Q: What surface of the target does the binder cover?

A: The target is a PadR family transcriptional regulator from a Clostridiaceae bacterium. The binder, a nanobody, covers a mostly helical face and neighbouring strands, where tyrosines lie between patches of arginine and lysine. All structures and binding outcomes here are computed, not measured.

Q: These are the sequences, with the nanobody numbered sequentially rather than by an antibody scheme.

Target: MYDTLVTLKRGLTEILALRLLLEGDQYGYQFVRLIRERSEGKVSLTEGALYTTLYRLEAAGHVTSEDTLVGLKRRRRYYKISDQGRQYAADEIKKYERLSEGVMAVLHYKPKSKSAK

Starting binder: QVQLVESGGGLVQPGGRLRLSCAASGFTFSSAVMQWYRQSPGTERELVAAIGPSGGWTDYGDSVKGRFTISRDNAKTTVYLEMNSLKPEDTATYYCSANEDDAEYWGRGTQVTVSS

Here is the predicted structure of the unmutated complex.
Amino acid sequence: MYDTLVTLKRGLTEILALRLLLEGDQYGYQFVRLIRERSEGKVSLTEGALYTTLYRLEAAGHVTSEDTLVGLKRRRRYYKISDQGRQYAADEIKKYERLSEGVMAVLHYKPKSKSAK
Amino acid sequence: QVQLVESGGGLVQPGGRLRLSCAASGFTFSSAVMQWYRQSPGTERELVAAIGPSGGWTDYGDSVKGRFTISRDNAKTTVYLEMNSLKPEDTATYYCSANEDDAEYWGRGTQVTVSS
Repeated sequence: MYDTLVTLKRGLTEILALRLLLEGDQYGYQFVRLIRERSEGKVSLTEGALYTTLYRLEAAGHVTSEDTLVGLKRRRRYYKISDQGRQYAADEIKKYERLSEGVMAVLHYKPKSKSAK
Repeated sequence: QVQLVESGGGLVQPGGRLRLSCAASGFTFSSAVMQWYRQSPGTERELVAAIGPSGGWTDYGDSVKGRFTISRDNAKTTVYLEMNSLKPEDTATYYCSANEDDAEYWGRGTQVTVSS
């Protein structure tokens, strides 16, 4: 099952994950729940999309992770933003905010209708 | 051309065990995060387990509480779910899922029924 909307949201997943990490360290399961809750269900991402995004951020040095044991055989992955990652997050969020502003300007543009006068 | 084919589902008694397999093709398996999800009628799909591309990390849903184990064999492009101490509430359709870069793929699912 391939969702075109998921493709359009890829940069969004990164920005949202980084924003949550700026607030503090997170376990993987918290990202999907918090994004859904804070967006009032308007943004819904799979855990797989989130894990892939976090893997890339870790490979780029923006995020670090460690596993913690929960019970005898279960591990949960714990994520922290690095100092480099904080700067990256600030820059990327700013870019998205500017992009979002531009998109809304196009969507709300009011063409002039004065040629009848 | 992407295929994820689940197998190993079936009917099992409470306390029993099953091993699910998901044979993958059409993408770079060793670069993908692999997952198992499950869904019962009238419920939302929930994460059961996830495993990183090299198998170096795993994560599990709370509902499986150390009873299930995800693993992968990159040479065979196959991901597994070992299911132990099965309960009636584990009854669901189990789906294999893969995330490769920005692409997300889903299998058609395999039914697991736990009934006395």

In the binder's CDR3, Asp102 forms salt bridges with target Arg10 and Arg56, and Glu104 hydrogen-bonds to target Thr46. Is complex formation predicted to be favoured or disfavoured by D102Y/E104D?

A: Strongly favoured, and this becomes the working design. Tyr102 lies against the target's Lys9, Arg10, Ala49, Thr52, Thr53 and Arg56 and hydrogen-bonds to Thr53. Asp104 keeps the Thr46 bond and adds a salt bridge to Lys9. Either mutation could be responsible.

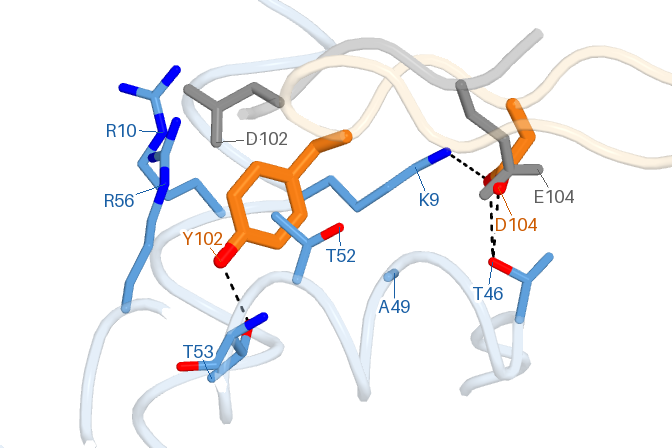
D102Y/E104D near target Lys9, Arg10, Thr46 and Thr53, with old side chains gray, new ones orange and target residues blue. Each close-up shows one of several predicted models, with close polar atoms joined by dashes; a bond that most other predictions lack is treated as absent in the text.

Q: Pro53 in CDR2 rests on target Tyr55, and Asp101 in CDR3 pairs with target Arg10 and Arg56. P53D/D101N: keep or toss?

A: Toss; predicted binding is much worse. Asp53 finds no lasting contact, and neutral Asn101 has a hydrogen bond to Arg56 in place of the salt bridges. Lost packing and lost charge may both matter.

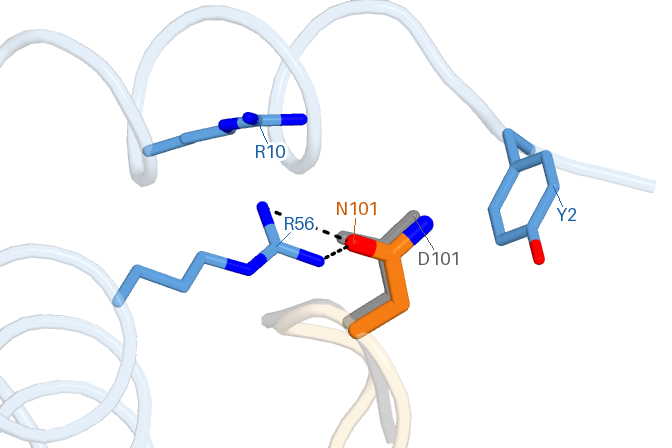
D101N with target Tyr2, Arg10 and Arg56.

Q: Asp59 in CDR2 hydrogen-bonds to target Tyr51 and the Arg77 backbone, while Tyr102 bonds to target Thr53. What's the predicted verdict on D59W/Y102H?

A: Very unfavourable. The model cannot place this variant reliably, so the contacts offer no explanation.

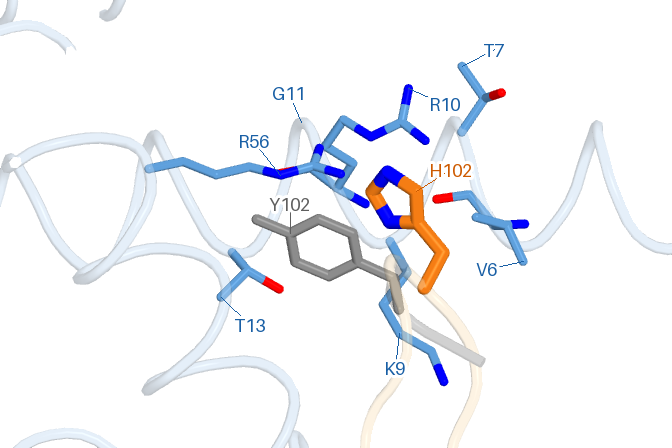
Y102H laid onto the earlier design's pose, near target Lys9, Arg10 and Arg56.

Q: Gly52 in CDR2 has no lasting contact, and Ala103 in CDR3 only grazes target Val6. Good or bad for predicted binding: G52V/A103N?

A: Good, and both enter the working design. Val52 packs against target Tyr55, while Asn103 still only brushes Val6. The binder's Trp57 also gains contacts with target Glu58 and Tyr79, and its Asp59 bonds to Tyr79. Covering an aromatic ring with valine plausibly helps, though neither mutation is tested alone.

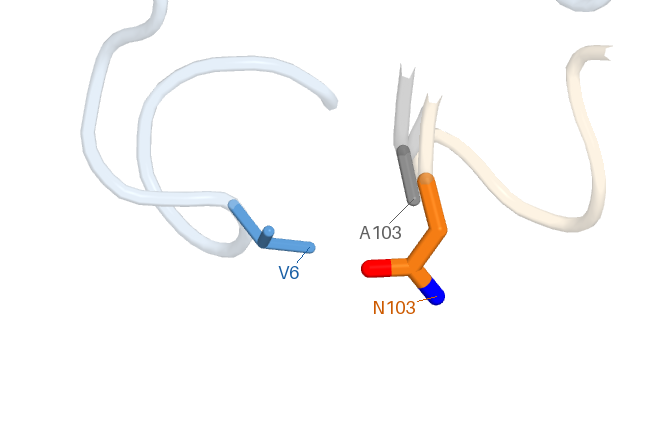
A103N beside target Val6.

Q: Tyr102 now touches target Arg10, Ala49 and Thr52 and bonds to Thr53. Should Y102G bind worse than the working design?

A: Yes, it is predicted to. Glycine holds no contact, and the binder's Asp104 loses its salt bridge to Lys9. The tyrosine side chain appears to supply useful packing and hydrogen bonding.

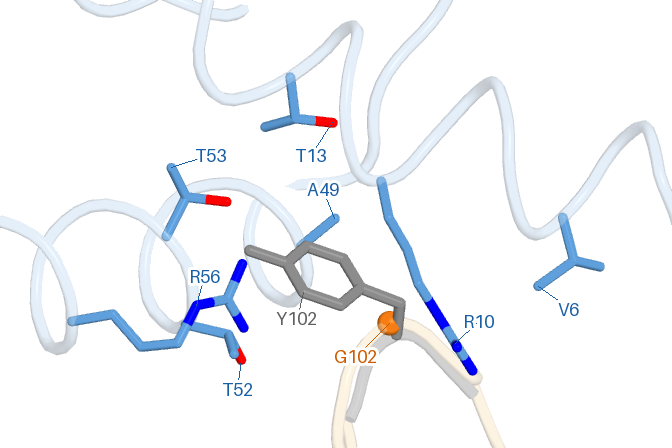
Y102G with target Arg10, Ala49, Thr52 and Thr53.

Q: Asp104 engages target Lys9 and Thr46. Does the model favour or disfavour complex formation with the reversion D104E?

A: It strongly disfavours it. Glu104 keeps Thr46 but misses Lys9. The pose shifts, and the binder's Tyr37 and Leu47 lose packing against target Glu47 and Tyr51, respectively. The charge is unchanged, so the extra methylene probably spoils the fit.

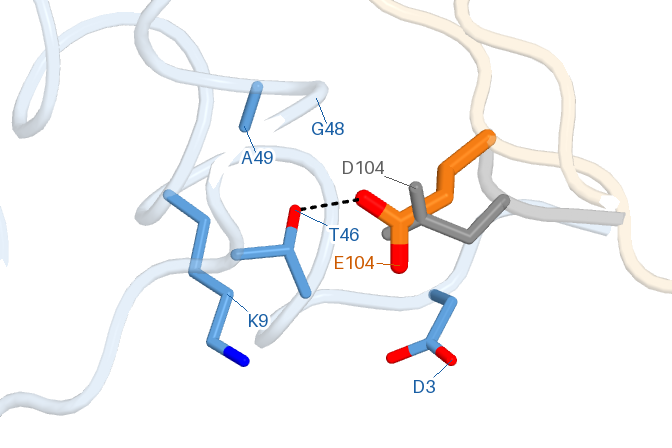
D104E with target Lys9, Thr46 and Gly48.

Q: Ala50 in CDR2 touches target Tyr51, and Asp59 bonds to target Tyr51, Tyr79 and the Arg77 backbone. A50L/D59M: keep or toss?

A: Toss; expected binding falls sharply, and no dependable pose emerges. Crowding around Tyr51 and the loss of aspartate's hydrogen bonds are possible causes.

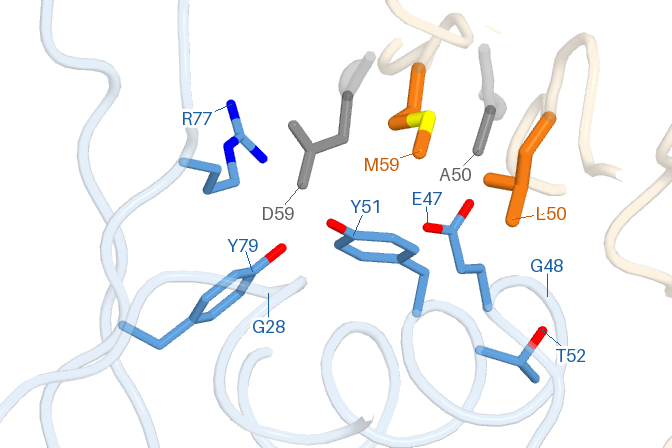
A50L/D59M with target Tyr51, Arg77 and Tyr79.

Q: Val33 in CDR1 sits against target Tyr51 and Thr52, and Asp101 pairs with target Arg10 and Arg56. What's the verdict on V33Y/D101G?

A: Much weaker predicted binding, with an uncertain placement. The variant adds bulk at one contact and removes charge at another, and their effects cannot be separated.

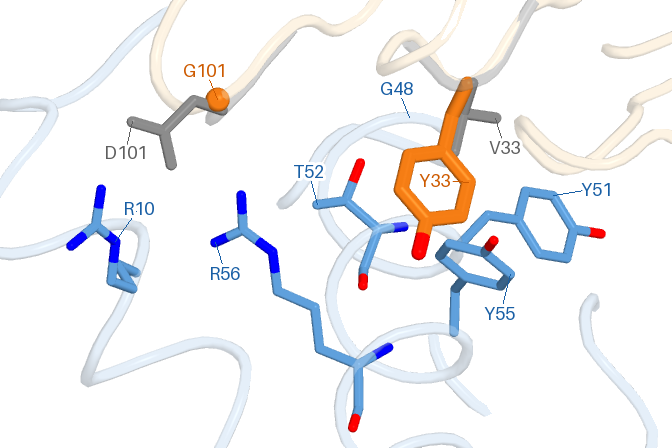
V33Y/D101G laid onto the earlier design's pose, with target Arg10, Tyr51, Thr52 and Arg56.

Q: Tyr102 covers target Arg10, Ala49 and Thr52 and bonds to Thr53. Good or bad: restoring the original residue with Y102D?

A: Bad, by prediction. Asp102 touches Arg10 and forms a salt bridge with Arg56, but the other contacts go, as does Asp104's link to Lys9. Even beside arginines, a broad ring with a hydroxyl seems worth more here than another negative charge.

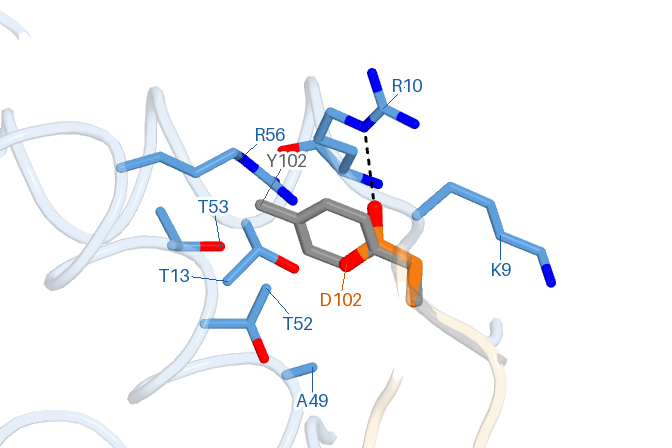
Y102D with target Arg10, Thr52, Thr53 and Arg56.

Q: Asp101 pairs with target Arg10 and Arg56, next to Tyr102 and its bond to target Thr53. Should D101N/Y102L bind worse than the working design?

A: Yes, far worse in the model. Asn101 has only a hydrogen bond to Arg10. Leu102 touches Arg10 and Ala49 but misses Thr52 and cannot bond to Thr53. Both sets of losses probably contribute.

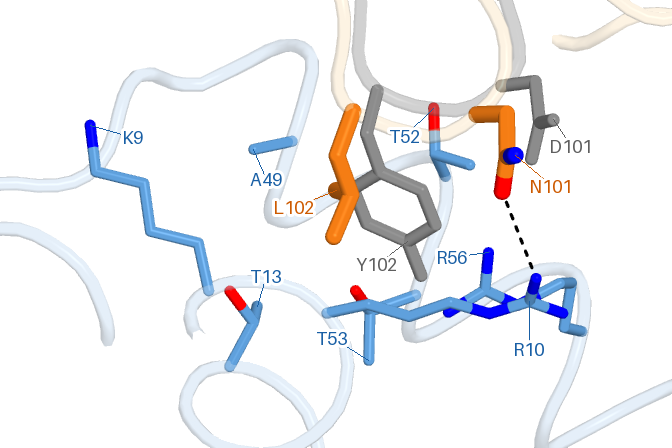
D101N/Y102L with target Arg10, Ala49, Thr53 and Arg56.

Q: Val33 contacts target Tyr51 and Thr52, while Ser54 in CDR2 just brushes target Tyr55. Is complex formation favoured or disfavoured by V33E/S54G?

A: Heavily disfavoured in the prediction, which settles on no clear pose. Burying a charge in valine's place could be costly, but the glycine may also matter.

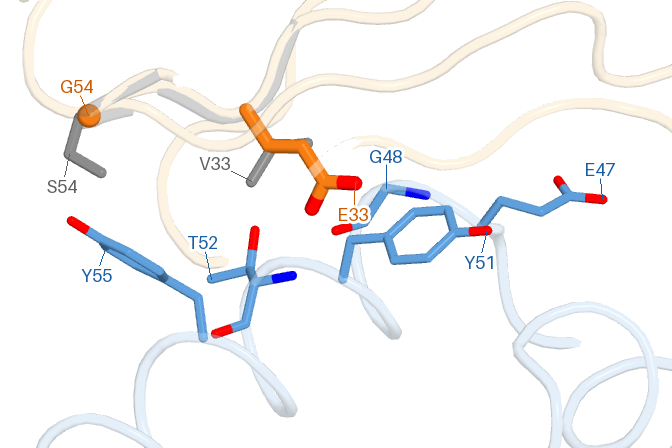
V33E/S54G laid onto the earlier design's pose, with target Tyr51, Thr52 and Tyr55.

Q: V33M changes only that valine against target Tyr51 and Thr52. Keep or toss?

A: Toss; predicted binding worsens. Met33 keeps Tyr51 but trades Thr52 for Tyr55. The binder's Trp57 loses Tyr55, and its Gln35 and Asp59 lose hydrogen bonds to the Gly48 backbone and Tyr79, respectively. The longer side chain seems to disturb its neighbours, despite being hydrophobic.

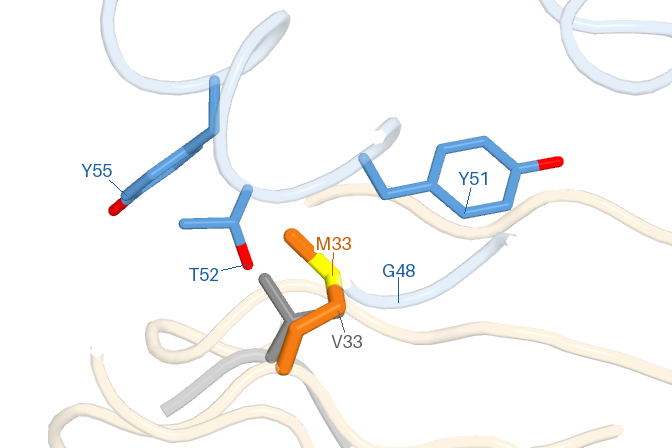
V33M with target Gly48, Tyr51, Thr52 and Tyr55.

Q: Thr58 in CDR2 makes only glancing contact with target Asp67 and Arg77. What's the verdict on T58S?

A: Favourable: predicted binding is stronger, and Ser58 joins the working design. Serine is just as peripheral, and Asp104's salt bridge to target Lys9 disappears, so the contacts do not explain the gain.

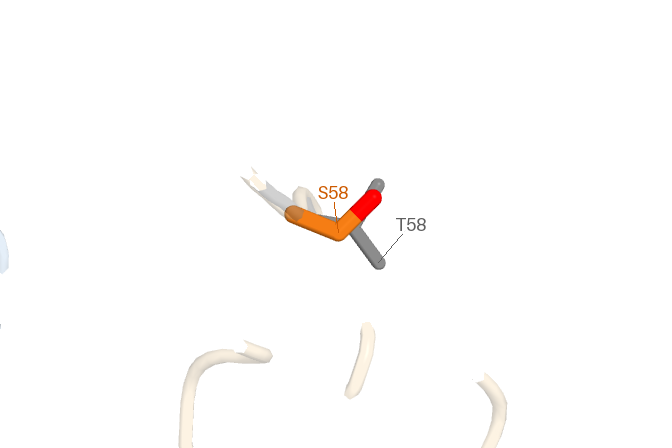
T58S, with no target residue close enough to be drawn.

Q: Val33 still meets target Tyr51 and Thr52, and Asp104 bonds to target Thr46. Good or bad: V33Q/D104Q?

A: Very bad for predicted binding, with no trustworthy pose. Longer side chains have already fared poorly at each position separately, so either could be the cause.

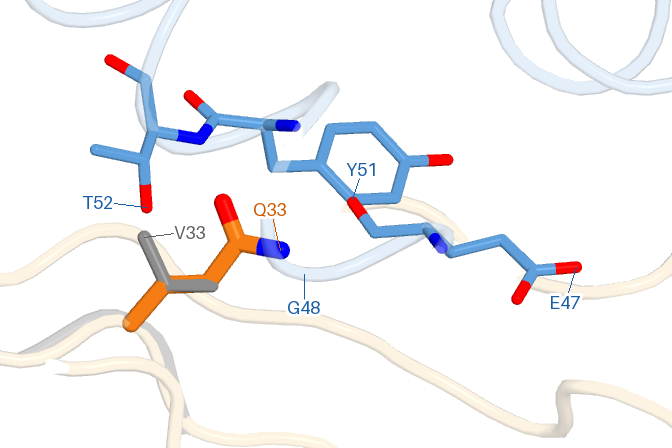
V33Q laid onto the earlier design's pose, with target Gly48, Tyr51 and Thr52.

Q: Asp59 bonds to target Tyr51, Tyr79 and the Arg77 backbone. Should D59Q bind worse than the working design?

A: Yes, that is the prediction. Gln59 still touches Tyr51 and bonds to Tyr79, but loses the Tyr51 hydrogen bond and its hold on Arg77. A short carboxylate appears better shaped to accept these bonds together.

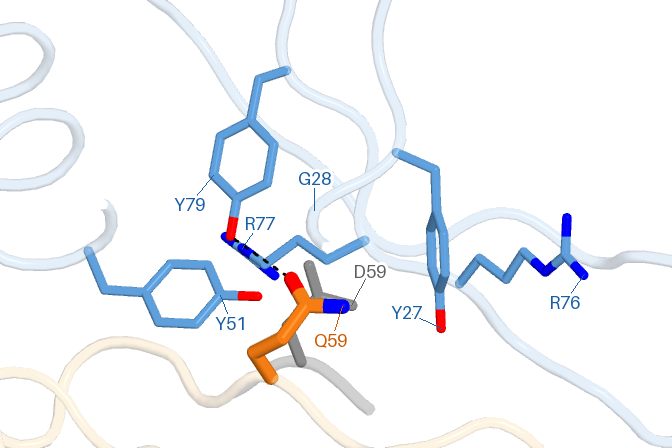
D59Q with target Tyr51, Arg77 and Tyr79.

Q: Ser58 skims target Asp67 and Arg77, beside Asp59 and its hydrogen bonds. Is complex formation predicted to be favoured or disfavoured by S58Y/D59F?

A: Disfavoured. Tyr58 reaches target Tyr51, Leu54, Tyr55, Arg77 and Tyr79 and bonds to Glu58, but Phe59 only rests on Tyr51. The binder's Leu47 and Trp57 both lose Tyr51. The new contacts apparently fail to repay those they displace.

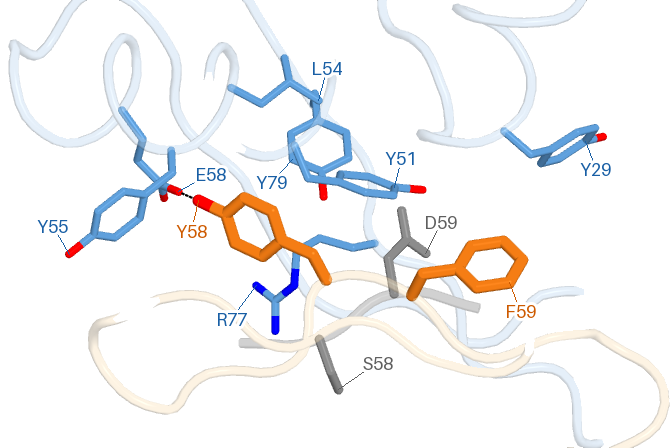
S58Y/D59F with target Tyr51, Tyr55, Glu58, Arg77 and Tyr79.

Q: Pro53 touches target Tyr55, and Tyr102 spans target Lys9, Arg10, Ala49, Thr52 and Thr53. P53V/Y102R: keep or toss?

A: Toss; modelled binding is far weaker. Val53 retains Tyr55, but Arg102 touches only Arg10, bringing like charges together. Repulsion and lost packing are likely causes, although the valine cannot be cleared.

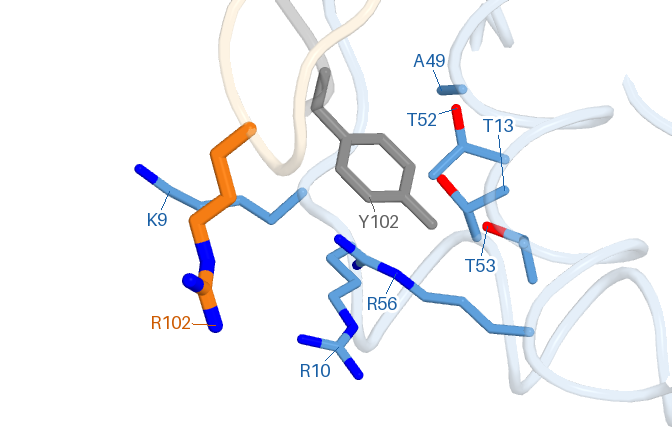
Y102R with target Lys9, Arg10, Thr53 and Arg56.

Q: With Val33 on target Tyr51 and Thr52, and Tyr102 on that same patch around target Arg10 and Thr53, what's the verdict on V33F/Y102D?

A: Much weaker predicted binding. Phe33 adds Tyr55 to valine's contacts, but the binder's Trp57 loses Tyr55, its Leu47 loses Tyr51, and its Gln35 loses Gly48. Asp102 has only a salt bridge to Arg56. Y102D was unfavourable alone, and crowding by phenylalanine may add to that.

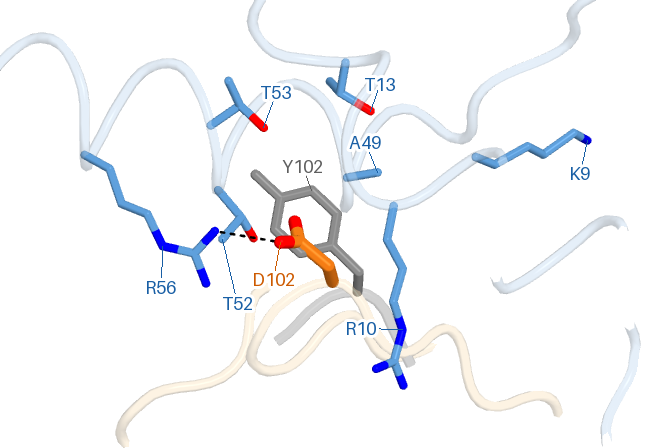
Y102D with target Arg10, Thr52, Thr53 and Arg56.

Q: Which design comes out best overall?

A: The one carrying G52V/T58S/D102Y/A103N/E104D. It is predicted to bind far better than the start, with a confidently modelled interface.

Final binder: QVQLVESGGGLVQPGGRLRLSCAASGFTFSSAVMQWYRQSPGTERELVAAIVPSGGWSDYGDSVKGRFTISRDNAKTTVYLEMNSLKPEDTATYYCSANEDYNDYWGRGTQVTVSS

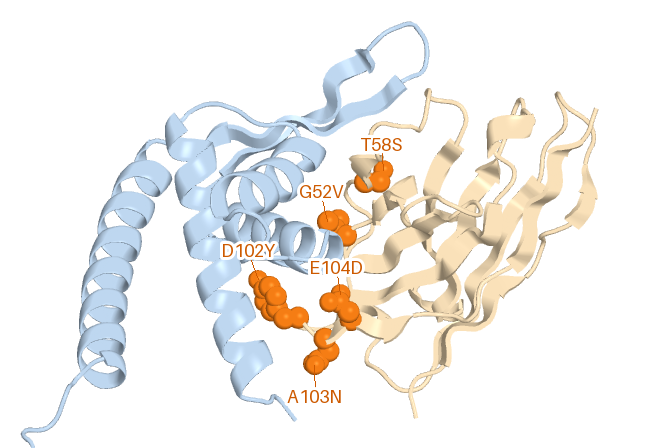
The final complex, with the target pale blue, the binder pale orange and the side chains that differ from the start as orange spheres.

Q: What does this target want from a binder?

A: The predictions favour close, compact packing around target Tyr51 and Tyr55, supplied by the binder's Val33, Leu47, Ala50, Val52 and Pro53, with the larger Trp57 spanning both rings. Binder Gln35 and Tyr37 hold target Gly48 and Glu47, and Asp62 pairs with target Arg76.

They also favour short acids: binder Asp59 for target Tyr51, Tyr79 and the Arg77 backbone, Asp104 for target Thr46, and probably Asp101 for target Arg10 and Arg56, though it is never changed alone. Position 102 does best with tyrosine, which combines broad packing with a bond to target Thr53. Serine is preferred to threonine at 58, for unclear reasons.

The predictions argue against longer side chains at 33, 59 and 104, neutralising Asp101, and glycine or a charge at 102. Added bulk that gains contacts at its neighbours' expense is also disfavoured.